Biochemist: The target is a bacterial DUF4258 domain-containing protein: MNFIFRSHAIKRMFERSVGPEDMRHVPTTGKTIREYPDDTSYPSRLILGWVADKPLHVVVAVDAGTEASIIITVYEPDPTIWEADFKRKEP

The starting minibinder is: DEEELEEEIFDEFAEFMLIFQNFLLSQARNGSRKNIRKIRKSGRKLIKVLVRLFLDFLRRKGLSRKKIRKYKKKFIRYLEWFLDFYIRELKANQ

Computed backbone of the complex, before any changes:
């Protein structure tokens, strides 16, 4: 299985000191909390996962032809936007 | 301002990492497990070139020596991280 990191994801990984091994771990052990079937190239999913005790949101898609995991973006959920479980936005 | 400069640095970092990622992906497509040592050697040579180019970029932006050293160290760490990650991916696809 191949990983392809999109430019925006690489940028945020560098900014937040997140490595490629974290991007293998989080989509595997995390929970899909949203789906985006209308993404431009491939359907994508928002995954909530953790690096140690730090919550991460990872947007990932899978290229059906190559089975490559495409890491579109990564961020730490903003606690002023997301509820304490990081799964639902605050009203 | 400083936030715009940081975004430019992050953009340039991402561009160099994309070049490195494309090299590694081409090695995975065309390489075999027998060639892992050659892939690692070629990857380290490319790392040296990319680090030099990134340093030239940082100098042209007028960063202090302290900030240049900080970003250089982080850039090398990420290049080495990606190299090791892709080598492990190659081994796992045996």
């Amino acid at each position: 299985m191949n990983f392809i990191f999109r430019s925006h994801a690489i940028k945020r990984m560098f900014e937040r000191s997140v490595g490629p091994e974290d991007m293998r771990h989080v989509p595997t052990t995390g929970k899909t909390i949203r789906e985006y079937p209308d993404d431009t190239s491939y359907p994508s999913r928002l995954i909530l996962g953790w690096v140690a005790d730090k919550p991460l949101h990872v947007v990932v898609a899978v290229d059906a032809g190559t089975e490559a995991s495409i890491i579109i973006t990564v961020y730490e959920p903003d606690p002023t936007i997301w509820e304490a479980d990081f799964k639902r936005k605050e009203p | 301002d400083e936030e715009e400069l940081e975004e430019e640095i992050f953009d340039e970092f991402a561009e160099f990492m994309l070049i490195f990622q494309n090299f590694l992906l081409s090695q995975a497509r065309n390489g075999s497990r027998k060639n892992i040592r050659k892939i690692r050697k070629s990857g380290r040579k490319l790392i040296k070139v990319l680090v030099r180019l990134f340093l030239d970029f940082l100098r042209r932006k007028g960063l202090s020596r302290k900030k240049i050293r900080k970003y250089k160290k982080k850039f090398i760490r990420y290049l080495e991280w990606f190299l090791d990650f892709y080598i492990r991916e190659l081994k796992a696809n045996q």

Structural biologist: Every structure and binding outcome here is computed, not measured.

Biochemist: Would I regret ordering binder mutations phenylalanine 75 to tyrosine, phenylalanine 82 to threonine and glutamate 89 to phenylalanine?

Structural biologist: Phe75 grazes target Phe14, Phe82 packs against target Phe5, Met13 and Pro20, and Glu89 contacts target Phe3 and Arg24. You probably would; predicted binding worsens. Tyr75 changes little, Thr82 only grazes Pro20, and Phe89 shifts to target Met1. Small, polar threonine may suit that hydrophobic patch poorly.

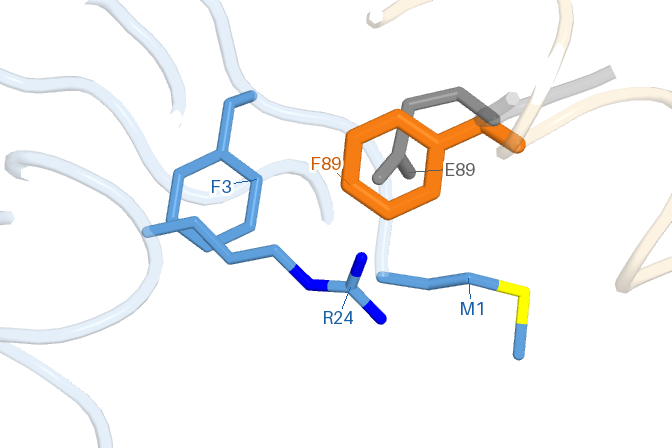
Glutamate 89 to phenylalanine (old side chain gray, new orange), with target Met1, Phe3 and Arg24 (blue). The close-ups each come from a single predicted structure, whose polar contacts are dashed; the text follows the consensus of the predictions, so the two can differ.

Biochemist: What do phenylalanine 10 to tryptophan, lysine 74 to valine and tyrosine 78 to isoleucine do to affinity?

Structural biologist: All three original residues touch target Phe14, and Lys74 and Tyr78 hydrogen-bond to the target backbone. Predicted affinity falls sharply, and no reliable pose emerges. Valine and isoleucine side chains cannot form those bonds, and tryptophan may crowd the site, but the causes are inseparable.

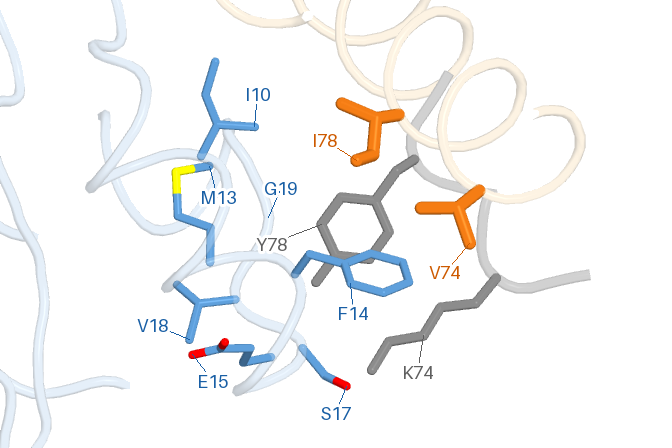
Tyrosine 78 to isoleucine and lysine 74 to valine, around target Met13, Phe14, Ser17 and Val18.

Biochemist: Would glutamate 7 to leucine and glutamate 89 to aspartate improve the starting binder?

Structural biologist: Glu7 forms salt bridges with target Lys11 and Arg12, Glu89 with target Arg24. Probably not; predicted binding looks unchanged. Asp89 keeps its bridge while Leu7 loses contact, suggesting Glu7's bridges are dispensable.

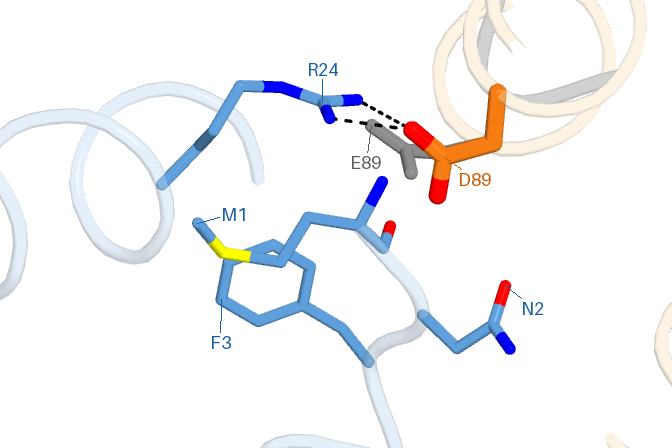
Glutamate 89 to aspartate, with target Phe3 and Arg24.

Biochemist: Gain, loss or no change from aspartate 11 to alanine and glutamate 89 to tryptophan?

Structural biologist: Asp11 pairs with target Lys11, Glu89 with target Arg24. Essentially no change is predicted, so we keep the starting design. Both bridges vanish, but Trp89 rests against target Met1 and Asn2, perhaps compensating.

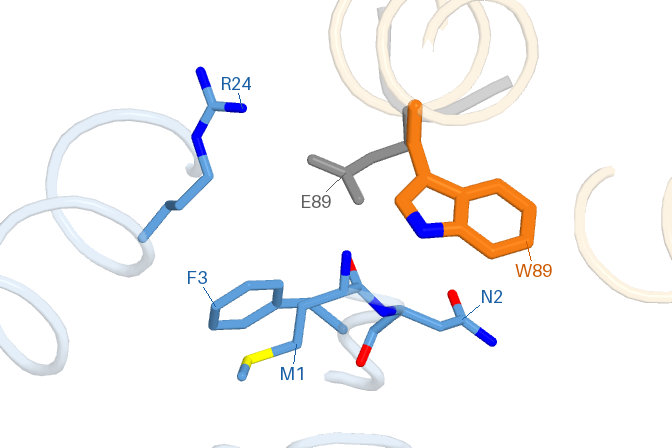
Glutamate 89 to tryptophan, with target Met1, Asn2 and Arg24.

Biochemist: Would I regret phenylalanine 75 to methionine and tyrosine 78 to methionine?

Structural biologist: Phe75 skims target Phe14; Tyr78 lies against target Met13, Phe14, Ser17 and Val18, with backbone hydrogen bonds. No, predicted binding improves, making this the current lead. Met75 still skims Phe14, Met78 packs against it, and binder Lys74 reaches target Glu15. Flexible methionines may let neighbours settle better.

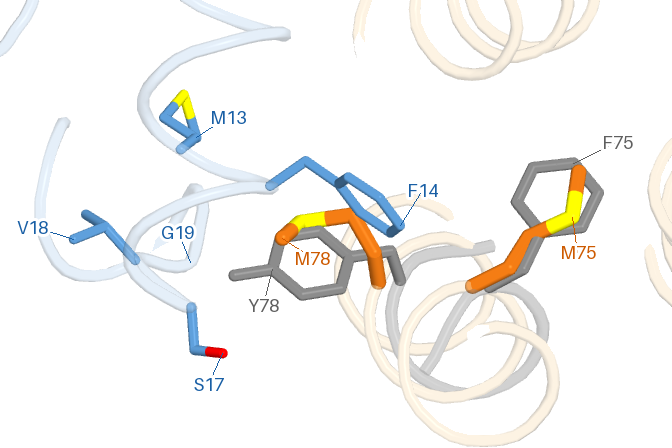
Tyrosine 78 and phenylalanine 75 to methionine, near target Met13, Phe14 and Val18.

Biochemist: How do tryptophan 81 to glutamine, tyrosine 86 to phenylalanine and asparagine 93 to glutamine affect affinity?

Structural biologist: In the binder's third helix, Trp81 covers target Ser17 through Pro20, Tyr86 hydrogen-bonds to target Phe3's backbone, and Asn93 brushes the target's N-terminus. Predicted affinity rises, and this becomes the current lead. Gln81 retains only Pro20, Phe86 loses steady contact, and Gln93 hydrogen-bonds to target Asn2. These contacts don't readily explain the gain.

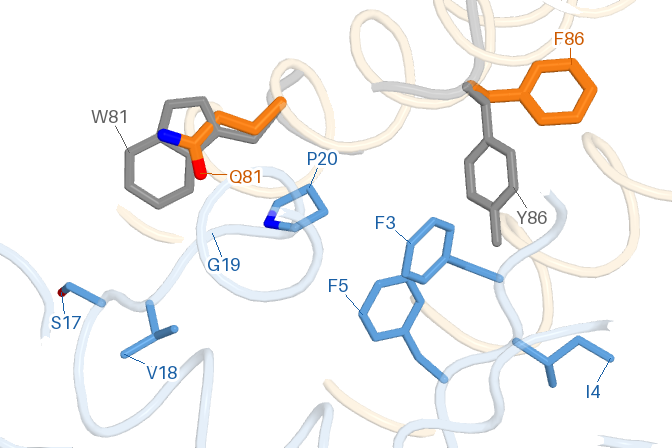
Tryptophan 81 to glutamine and tyrosine 86 to phenylalanine, with target Phe3 and Pro20.

Biochemist: Would methionine 78 back to tyrosine, plus glutamate 89 to tyrosine, make it better?

Structural biologist: Met78 touches target Met13 and Phe14; Glu89 touches target Phe3 and Arg24. Probably not; the prediction is worse. Tyr78 regains backbone hydrogen bonds, while Tyr89 trades its partners for target Met1 and Asn2. Either could be responsible, though tryptophan made a similar trade at 89 without apparent cost.

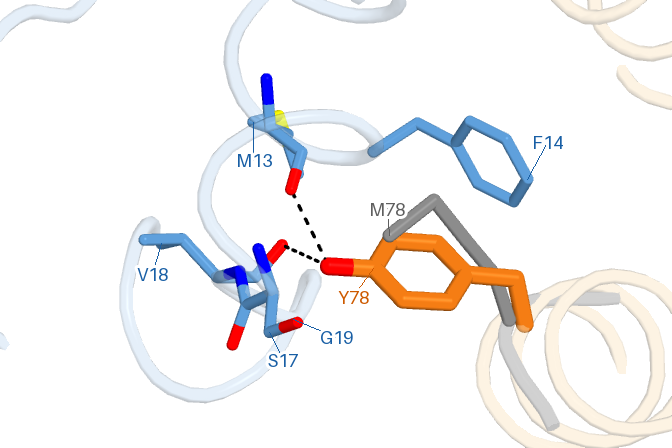
Methionine 78 to tyrosine, with target Met13, Ser17 and Val18.

Biochemist: Gain, loss or neither from phenylalanine 13 to methionine, phenylalanine 16 to leucine and isoleucine 36 to leucine?

Structural biologist: Only Phe13 steadily contacts the target, at Ile10 and Phe14. Neither is predicted, so the current lead stays. Met13 keeps Phe14 and the leucines remain off the interface, suggesting 13 needs no ring.

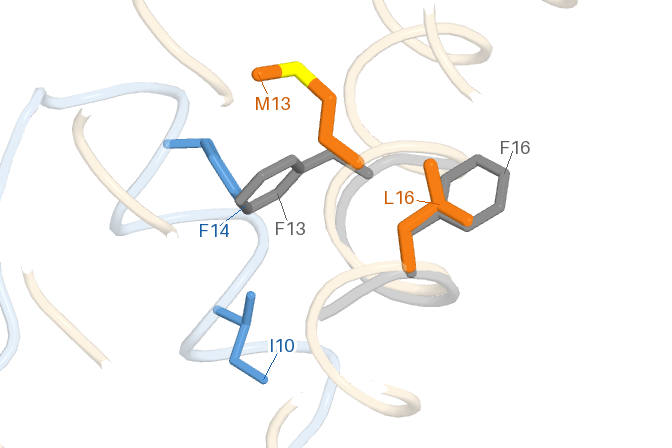
Phenylalanine 13 to methionine and phenylalanine 16 to leucine, with target Ile10 and Phe14.

Biochemist: Are methionine 17 to alanine and leucine 24 to phenylalanine an order I'd regret?

Structural biologist: In the first helix, Met17 meets target Ile10, while Leu24 has no steady partner. No, modelled binding improves, and this is now the current lead. Ala17 still touches Ile10, and binder Phe24, Leu25 and Phe86 gather on target Met1. A closer fit or that hydrophobic cluster could explain it.

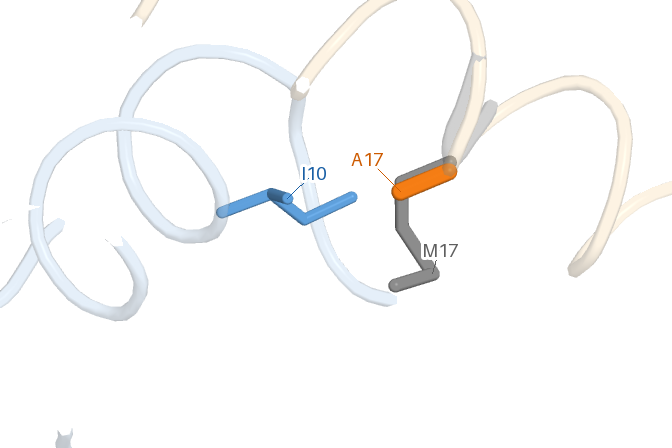
Methionine 17 to alanine, beside target Ile10.

Biochemist: What happens to affinity with phenylalanine 82 to isoleucine and arginine 88 to histidine?

Structural biologist: Phe82 sits against target Phe5, Met13 and Pro20; Arg88 pairs with target Glu21 but lies near positively charged Arg24. Predicted affinity holds, so we don't adopt them. Ile82 merely grazes Pro20, and His88 hydrogen-bonds to Arg24. Reduced repulsion may offset the lost contacts.

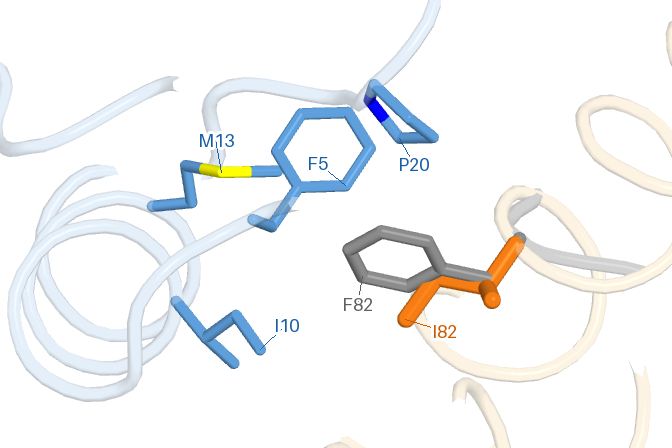
Phenylalanine 82 to isoleucine, with target Phe5, Met13 and Pro20.

Biochemist: Would phenylalanine 13 to leucine and alanine 14 to leucine help?

Structural biologist: Both touch target Ile10; Phe13 also meets target Phe14, and Ala14 target Lys11. Probably not; modelled binding worsens. Leu13 keeps only Phe14, Leu14 swaps Lys11 for target Ser7, and binder Ala17 leaves Ile10. Since methionine was tolerated at 13, I suspect crowding at 14.

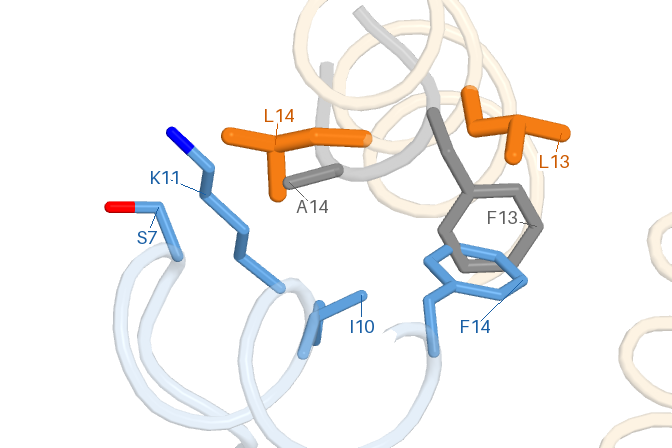
Alanine 14 and phenylalanine 13 to leucine, with target Ser7, Ile10 and Phe14.

Biochemist: Gain, loss or no change from glutamate 7 to tyrosine and phenylalanine 10 to lysine?

Structural biologist: Glu7 bridges to target Lys11 and Arg12; Phe10 lies against target Lys11, Phe14 and Glu15. No real change is predicted, so neither is kept. Tyr7 just brushes Lys11, while the binder's Lys10 retains Phe14 and forms a salt bridge with Glu15, possibly compensating.

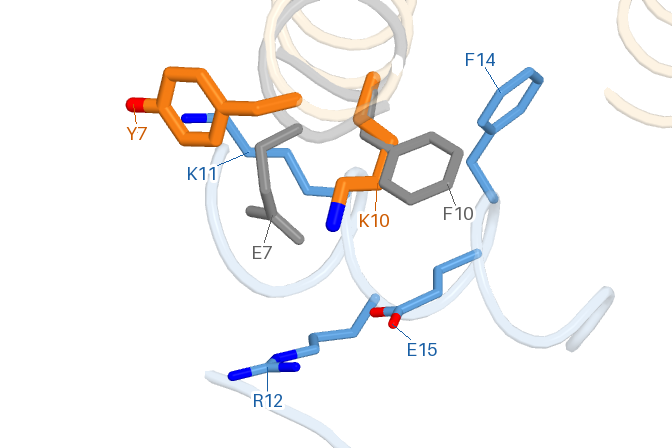
Phenylalanine 10 to lysine and glutamate 7 to tyrosine, with target Lys11, Arg12, Phe14 and Glu15.

Biochemist: Would I regret phenylalanine 10 to leucine and isoleucine 19 to threonine?

Structural biologist: Phe10 spans target Lys11, Phe14 and Glu15; Ile19 lacks steady target contact. Not really; predicted binding is similar, and the current lead stands. Thr19 stays off the interface and Leu10 preserves Phe10's partners, so a nonaromatic chain seems sufficient.

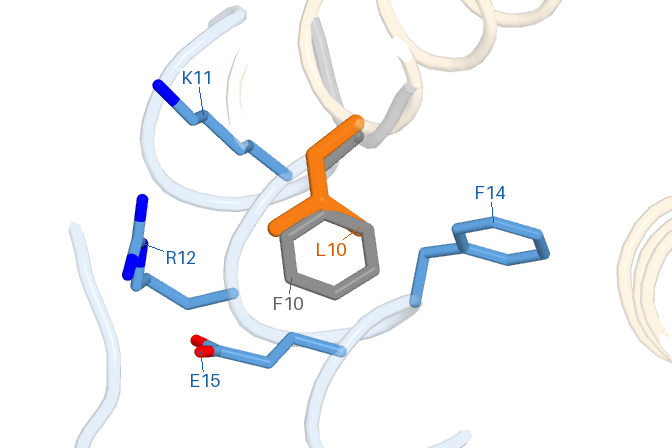
Phenylalanine 10 to leucine, with target Lys11, Phe14 and Glu15.

Biochemist: What do leucine 25 to alanine and tyrosine 71 to histidine do to affinity?

Structural biologist: Leu25 contacts target Met1, and Tyr71 target Phe14. They leave predicted affinity about level and aren't retained. Both replacements make only glancing contact, suggesting these positions are peripheral.

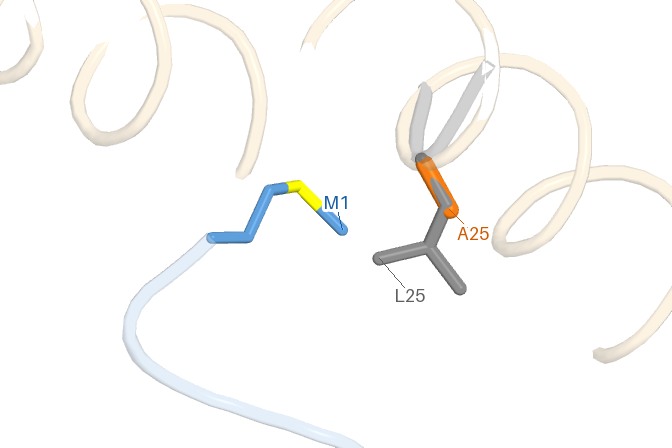
Leucine 25 to alanine, beside target Met1.

Biochemist: Would combining phenylalanine 10 to leucine with phenylalanine 13 to methionine improve things?

Structural biologist: The two rings share target Phe14. Probably not; the prediction looks unchanged. Both replacements still touch Phe14, and binder Ala17 and Met75 close in as Tyr71 and Lys74 lose that packing. The patch seemingly accepts several arrangements.

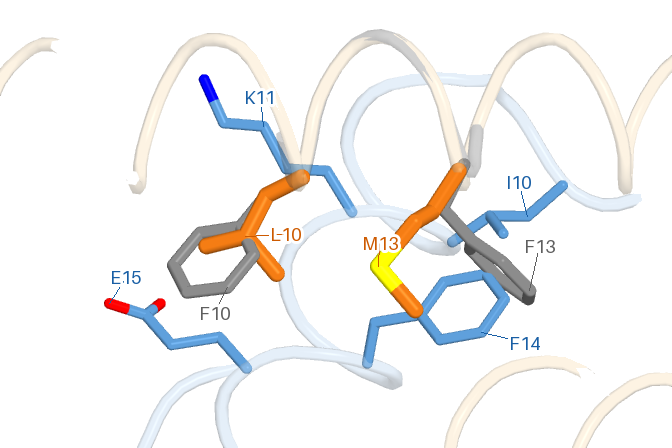
Phenylalanine 10 to leucine and phenylalanine 13 to methionine, with target Ile10 and Phe14.

Biochemist: Gain, loss or no change from glutamine 21 to phenylalanine, methionine 78 to serine and phenylalanine 85 to glutamate?

Structural biologist: Gln21 hydrogen-bonds to target Phe5's backbone, Met78 touches target Phe14 and Ser17, and Phe85 nestles among target Phe3, Phe5, Pro20, Glu21 and Arg24. A large loss is predicted. Phe21 packs against Phe5 and target Ile10 without that bond, Ser78 scarcely reaches Phe14, and Glu85 pairs with Arg24 but abandons both aromatic rings. Any of these could hurt, as could the binder's lost packing on target Met1.

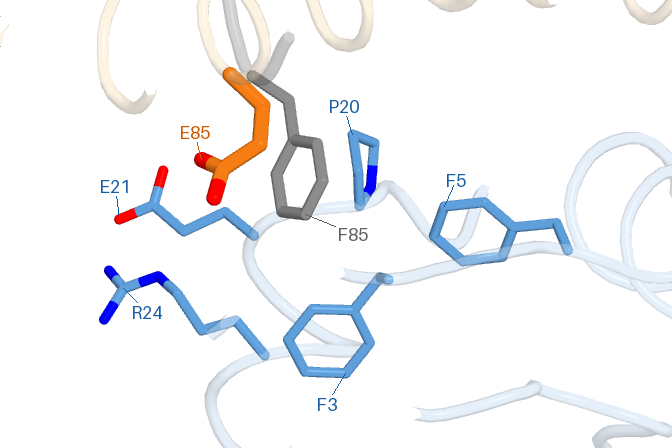
Phenylalanine 85 to glutamate, with target Phe3, Phe5, Pro20 and Arg24.

Biochemist: Which design comes out best?

Structural biologist: The current lead, carrying Ala17, Phe24, Met75, Met78, Gln81, Phe86 and Gln93. It is predicted to bind far better than the start, with a confidently modelled interface: DEEELEEEIFDEFAEFALIFQNFFLSQARNGSRKNIRKIRKSGRKLIKVLVRLFLDFLRRKGLSRKKIRKYKKKMIRMLEQFLDFFIRELKAQQ

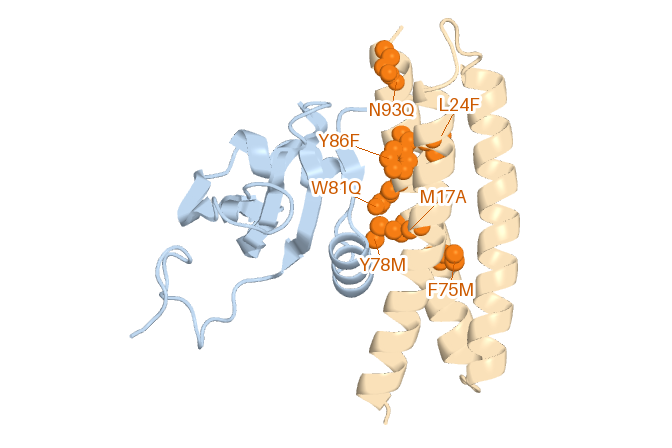
The final complex, target pale blue and binder pale orange, with mutated side chains as orange spheres.

Biochemist: So what does this target want?

Structural biologist: The predictions favor hydrophobic cover from the binder's first and third helices. Around target Ile10 and Phe14, that means phenylalanine or a flexible chain at binder positions 10 and 13, small residues at 14 and 17, and methionine at 75 and 78. Around target Met1, Phe3, Phe5 and Pro20, they favor phenylalanine at 24, 85 and 86, a sizeable hydrophobe at 82, and glutamine at 81. Keep Gln21 and Lys74 for backbone hydrogen bonds; the outer salt bridges look negotiable.

Avoid bulk at 14, small polar residues at 78 or 82, and charge at 85. Since mutations always come in groups, each preference remains an inference.